Client: The target is the bacterial ribonuclease VapC: MFDTDVLIWALRGNQRSAKTIDGAESLEVSIINYMELLQGGRNKNERHMIRAFLGDLGFNILPLSENIGHRAGIYMEQYSLKAELGIADALIAATAVERGLLLCTGNAKHYRNIEGVSLQVFRP

The starting binder is a nanobody, numbered sequentially along its chain: QVQLQESGGGLVQPGGSLRLSCAASGTNLMFKIMGWYRQAPGKERELVASIAVLGNTKYAESVEGRFTISRDNVKNTLYLQMNSLKPEDTAMYYCRDLISDSWGQGTQVTVSS

Predicted complex (target, then binder):
Amino acid sequence: MFDTDVLIWALRGNQRSAKTIDGAESLEVSIINYMELLQGGRNKNERHMIRAFLGDLGFNILPLSENIGHRAGIYMEQYSLKAELGIADALIAATAVERGLLLCTGNAKHYRNIEGVSLQVFRP
Amino acid sequence: QVQLQESGGGLVQPGGSLRLSCAASGTNLMFKIMGWYRQAPGKERELVASIAVLGNTKYAESVEGRFTISRDNVKNTLYLQMNSLKPEDTAMYYCRDLISDSWGQGTQVTVSS
């Protein structure tokens, strides 16, 4: 599962992130990652290109579930003050854990202390 | 099946201009990280310019300010506008899809008086 920052680097021409995506056995993002990508789109054309990129490469956009919502709630109770865990990061981490997926991220600081999260640390 | 075909090379005087084209089939360039590389005789291929999915460009220091990479999504074609050409720009020029590592056959650019 790919975090938002890895996708942004690939979309903006980082070759290392593009090679990492090309080499992946399966391509997953959470619906939260998708929404963050769209929010980061500066105009209609960028948002179109983001959607087309995900569709063309065959990314699976993973929905939220009751279990993901519950787990993210527990993560906020445990980590929001200590680790400054944001709502988006909690939902992303909960999606990765509930789906049994490794989370590829360049921002491991947000996730390294969260119980059950398996990380692939990405450096651009 | 991805196929890339370069055109627009030729002989030009120093200070002149050329526009290279790379026509693609079997892929949509709009959703790719595309690049132009060049190889002078006896040298390794070097990156000249690249363009990302969101339109961000990157240039080799030796060509920055003189060369412009662009693409036409309607024609599915990558371009390299080369201005203020120098003898050092003499090379075979290749277009490349960086994600799939696909290359074109190349087009020769020769800058000589």

Where do they meet?

Consultant: On a mostly helical patch of the target, where hydrophobic L11, M49 and F53 lie near charged residues such as R12 and D56. All three of the nanobody's CDR loops take part. None of these binders has been made or assayed, so every structure and effect on binding is a prediction.

Client: The first candidate has K32->N in CDR1 and V53->I in CDR2. What do the original residues do?

Consultant: K32 forms a salt bridge with target D56. V53 shares a backbone hydrogen bond with target L11 and touches L11, M49 and F53. Predicted affinity falls, and no reliable pose emerges. Lost charge or crowding could be responsible. The start remains the working design.

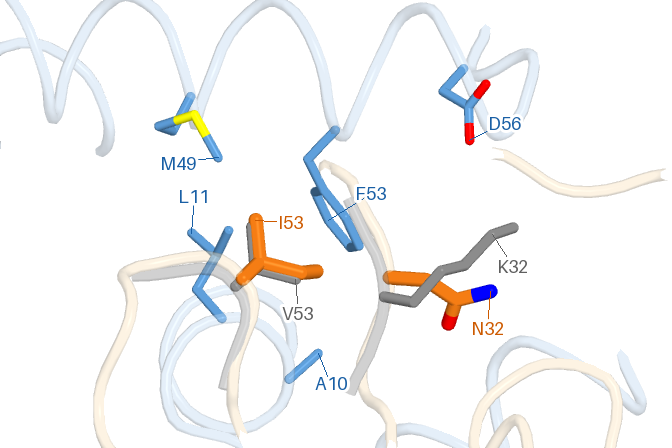
K32->N and V53->I near target L11, M49, F53 and D56, with old side chains gray, new ones orange and target residues blue. The close-ups each come from a single predicted structure, whose polar contacts are dashed; the text follows the consensus of the predictions, so the two can differ.

Client: What about F31->Y in CDR1 with N56->D in CDR2?

Consultant: F31 rests against target M49, A52 and D56, and binder N56 against target R12. Predicted affinity rises, making this the working design. Y31 hydrogen-bonds to target H48, while the new aspartate forms salt bridges with target R12 and R42. Both add plausible polar contacts, so neither gets sole credit.

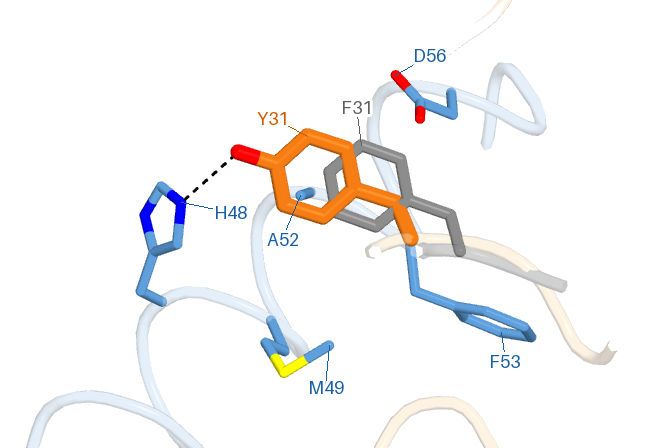
F31->Y beside target H48, M49, A52, F53 and D56.

Client: And D56->E on the binder?

Consultant: The aspartate pairs with both target arginines. With glutamate, predicted affinity falls, so aspartate stays. The R12 bridge survives but the R42 bridge goes, suggesting that side-chain length matters as well as charge.

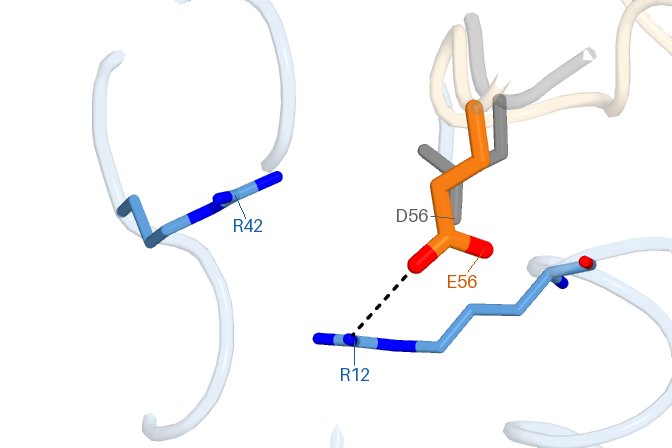
Binder D56->E with target R12 and R42.

Client: How does Y31->I fare alongside I99->Y in CDR3?

Consultant: Y31 touches target H48, A52 and D56, and I99 meets target A18, F53 and L57. Predicted affinity falls sharply, and both are dropped. Without a dependable pose, I can only suspect the missing ring at 31 or the added bulk at 99.

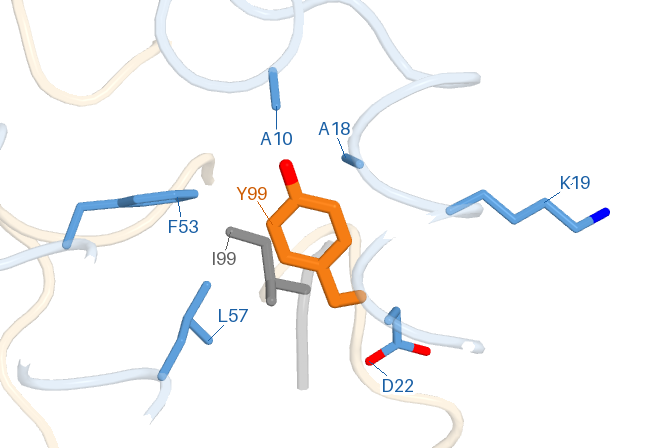
I99->Y, overlaid on the earlier pose, near target A18, K19, D22, F53 and L57.

Client: What happens with L54->T and D56->S, both in CDR2?

Consultant: L54 makes a backbone hydrogen bond to target L11 and lies against L11, R12 and E46, while binder D56 holds the two arginines. There is a large fall in predicted affinity and no trustworthy pose, so neither is kept. The pair gives up hydrophobic surface and negative charge, and either could matter.

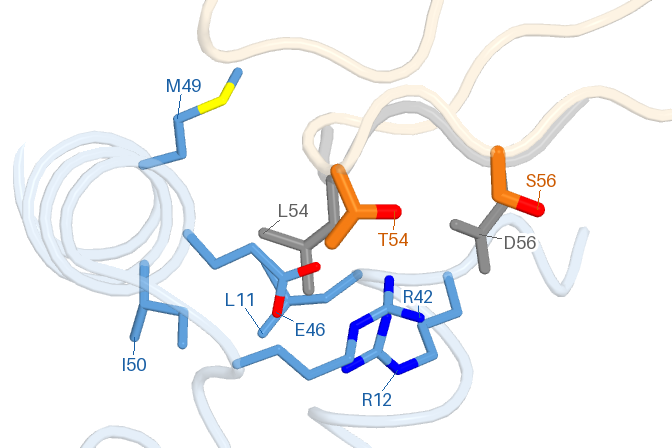
L54->T and D56->S, overlaid on the earlier pose, near target L11, R12, R42 and E46.

Client: And L54->E alone?

Consultant: It replaces the same leucine, beside target L11, R12 and E46. Predicted affinity again falls steeply, with the pose uncertain, and leucine stays. A carboxylate probably sits poorly between hydrophobic L11 and acidic E46, despite the nearby arginine.

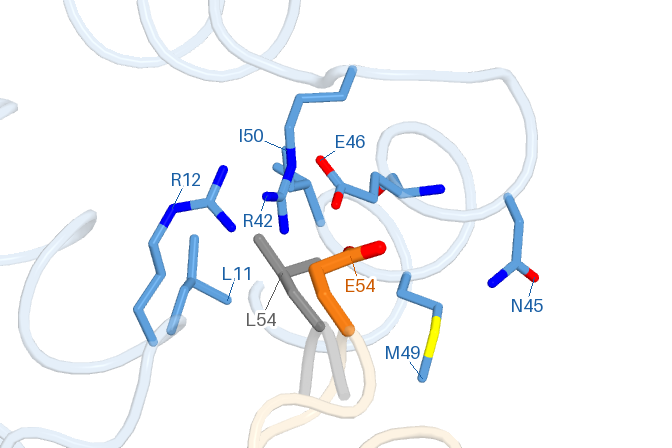
L54->E, overlaid on the earlier pose, near target L11, R12, E46 and I50.

Client: What of Y31->H with I33->V in CDR1?

Consultant: Y31 has its hydrogen bond to target H48, and I33 touches target A10. Predicted affinity falls a long way, leaving the working design as it is. Both replacements are smaller and might loosen the packing, but there is no convincing pose to check that against.

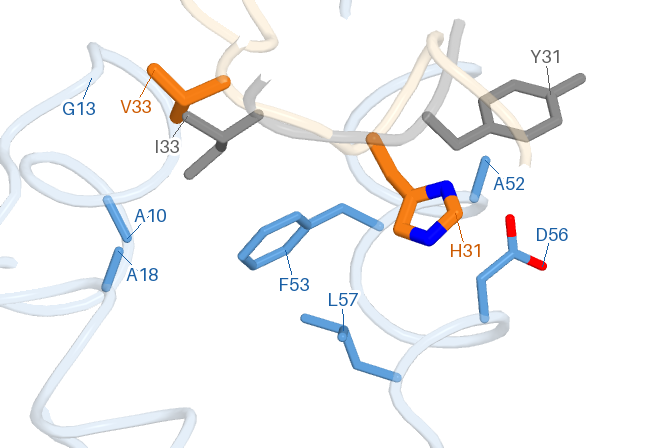
Y31->H and I33->V near target A10, G13, A52, F53 and D56.

Client: What does L98->M do in CDR3?

Consultant: L98 leans on target Q15. Predicted affinity rises sharply, and M98 joins the working design. Methionine still touches only Q15, but elsewhere binder K32 gains a salt bridge with target D22 and binder L54 reaches target I50. Binder R96 also comes near the like-charged target K19. The flexible, unbranched side chain may let the loops settle differently, since its own contact does not explain the gain.

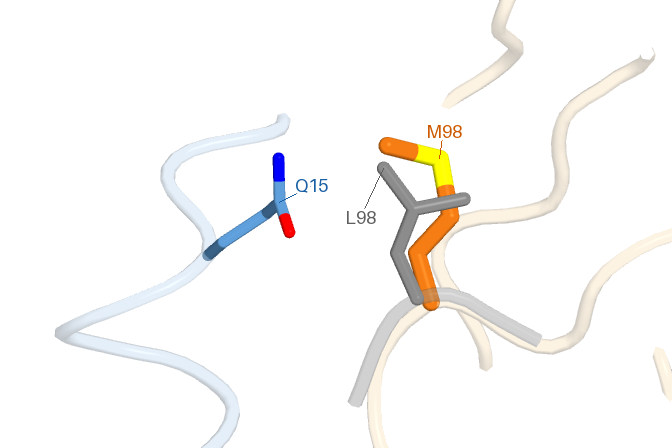
L98->M beside target Q15, with the old binder overlaid on the new pose.

Client: Suppose we take Y31->W and L54->V?

Consultant: Y31 now lies against target A52 and F53 and hydrogen-bonds to target D56. L54 touches target L11, R12, E46 and I50. Predicted affinity falls heavily, so both are set aside. W31 keeps those contacts and adds target M49, but V54 misses I50, and binder D56 loses target R12. A weakened CDR2 grip is plausible, though the tryptophan could contribute.

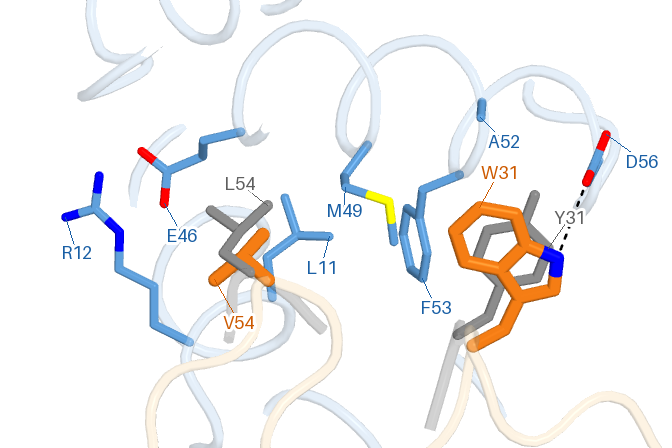
Y31->W and L54->V among target L11, R12, E46, M49, F53 and D56.

Client: How about K32->H?

Consultant: K32 is paired with target D22. Predicted affinity is essentially unchanged, and lysine stays. Histidine only grazes D22, and binder D56 ends up near acidic target E46. The lysine's bridge seems dispensable, perhaps because water competes for it.

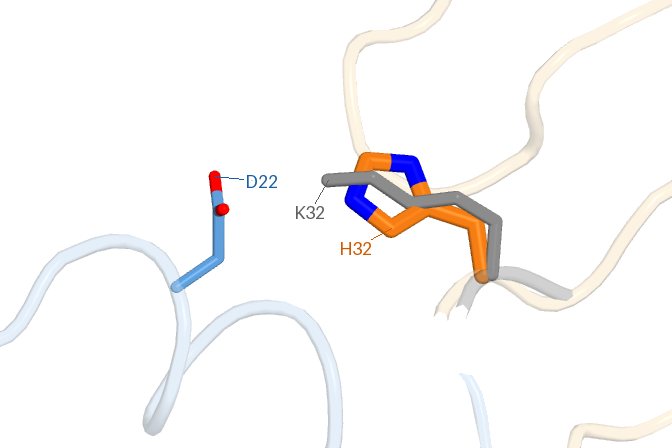
K32->H next to target D22.

Client: And L54->I together with D101->T in CDR3?

Consultant: L54 spans target L11, R12, E46 and I50, while D101 forms a salt bridge with target K19. Predicted affinity falls markedly, and neither carries forward. The binder shifts: I54 keeps the backbone bond but trades packing against L11 and R12 for target M49, T101 just brushes target D22, and Y31 loses target F53 and D56. Altered branching or the missing bridge could have unsettled it.

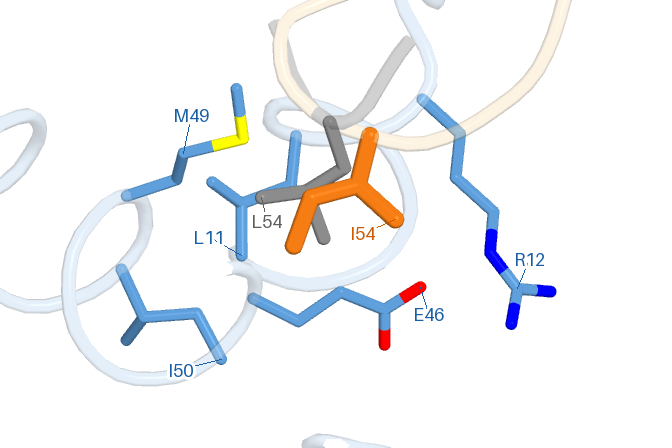
L54->I near target L11, R12, E46, M49 and I50.

Client: What comes of I99->T?

Consultant: I99 now touches target A18, K19 and D22. Predicted affinity rises, and the working design takes the threonine. It keeps A18 and D22, while binder M98 gains a backbone hydrogen bond to target Q15 and binder I33 moves from Q15 to A18. A smaller, polar side chain may suit this charged stretch and let its neighbors settle.

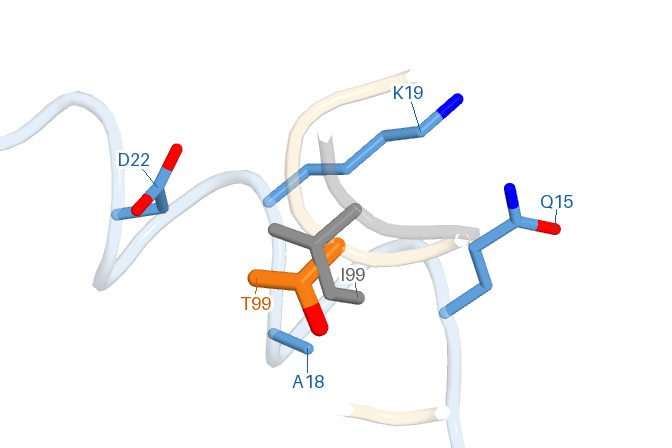
I99->T beside target Q15, A18, K19 and D22.

Client: What about L54->I with binder D56->Y?

Consultant: L54 still reaches from target L11 to I50, and the aspartate bridges target R12 and R42. The fall in predicted affinity is large, so both are rejected. I54 loses I50, and tyrosine touches the arginines without balancing their charge. Both losses may count.

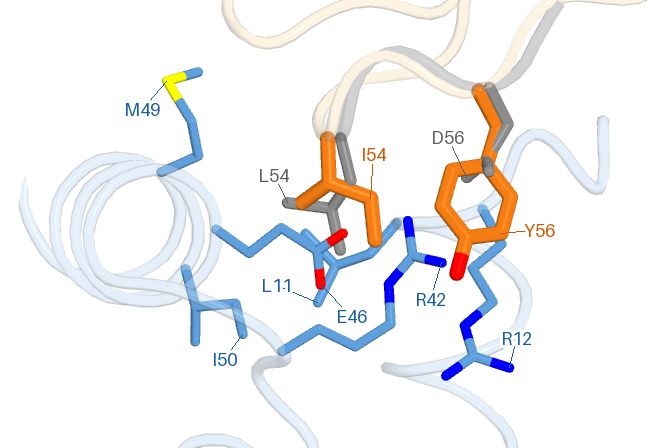
L54->I and D56->Y near target L11, R12, R42, E46 and I50.

Client: And Y31->I with I33->L?

Consultant: Y31 contacts target M49, A52 and F53 and hydrogen-bonds to target D56. I33 covers target G13, N14 and A18. Predicted affinity falls, and the working design stands. I31 exchanges M49 for target L57 and cannot make the hydrogen bond, although binder N28 picks one up. L33 touches target G13 and Q15, and L54 slips off target I50. The tyrosine may be missed, but its effect is not isolated.

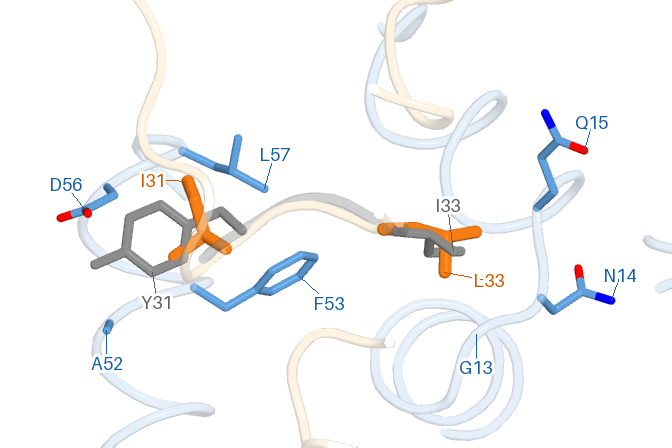
Y31->I and I33->L near target G13, Q15, A52, F53, D56 and L57.

Client: How does L54->D do?

Consultant: The leucine sits among target L11, R12, E46 and I50. Predicted affinity falls drastically and no pose is credible, so L54 remains. As with glutamate, the likely cost is negative charge in a partly hydrophobic spot beside E46.

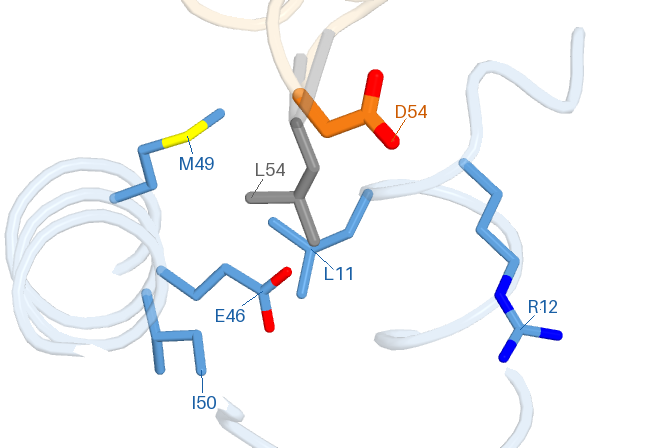
L54->D near target L11, R12, E46, M49 and I50.

Client: And I33->L with S100->I in CDR3?

Consultant: I33 lies on target G13, N14 and A18, while S100 hardly reaches target D22. Predicted affinity holds about level, and neither is adopted. L33 again meets G13 and Q15, and I100 stays at the margin. Unless the two offset each other, leucine is tolerated at 33, which points toward Y31->I as the liability in the previous candidate.

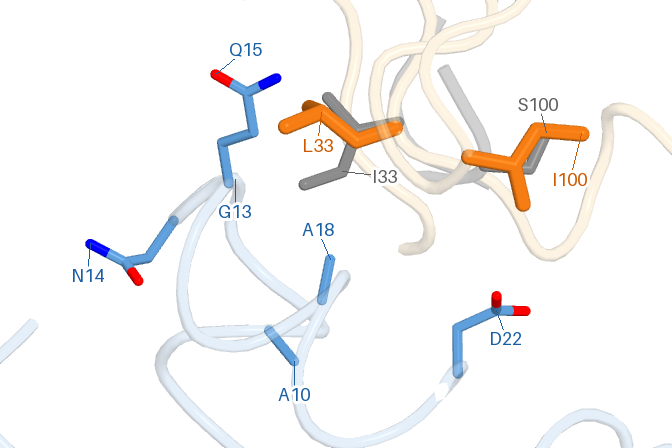
I33->L and S100->I near target G13, N14, Q15, A18 and D22.

Client: Which design comes out best overall?

Consultant: The one with F31->Y, N56->D, L98->M and I99->T. Its predicted affinity is far above the start's, and its interface is modelled with confidence: QVQLQESGGGLVQPGGSLRLSCAASGTNLMYKIMGWYRQAPGKERELVASIAVLGDTKYAESVEGRFTISRDNVKNTLYLQMNSLKPEDTAMYYCRDMTSDSWGQGTQVTVSS

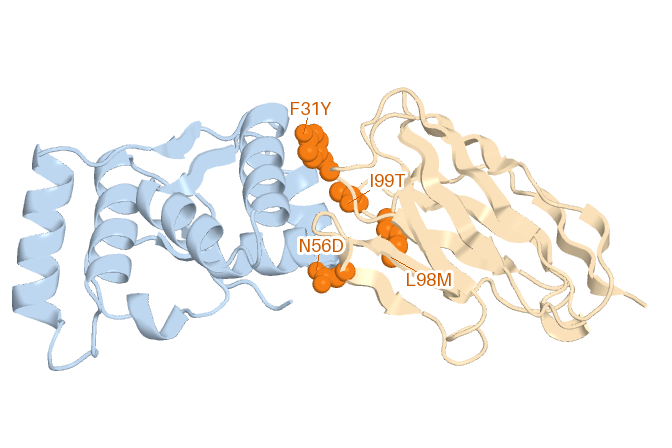
The final complex, with the target pale blue, the binder pale orange and side chains that differ from the start as orange spheres.

Client: So what does this target want from a binder?

Consultant: The predictions favor a CDR2 in which V53 and L54 bond to the backbone of target L11, leucine fills the space toward target I50, and a short acidic side chain at binder 56 engages target R12 and R42. In CDR1 they favor tyrosine at 31, against target M49, A52, F53 and D56, although it was only ever changed alongside another residue. In CDR3 they prefer flexible methionine at 98 beside target Q15 and small, polar threonine at 99 beside target A18 and D22. Binder positions 32, 33 and 100 appear to have some latitude.

They argue most clearly against an acid at binder 54, and also against lengthening the acid at binder 56. On the weaker evidence of paired replacements, they discourage beta-branched residues at 54, removing the negative charge at 56 or 101, and a bulky ring at 99.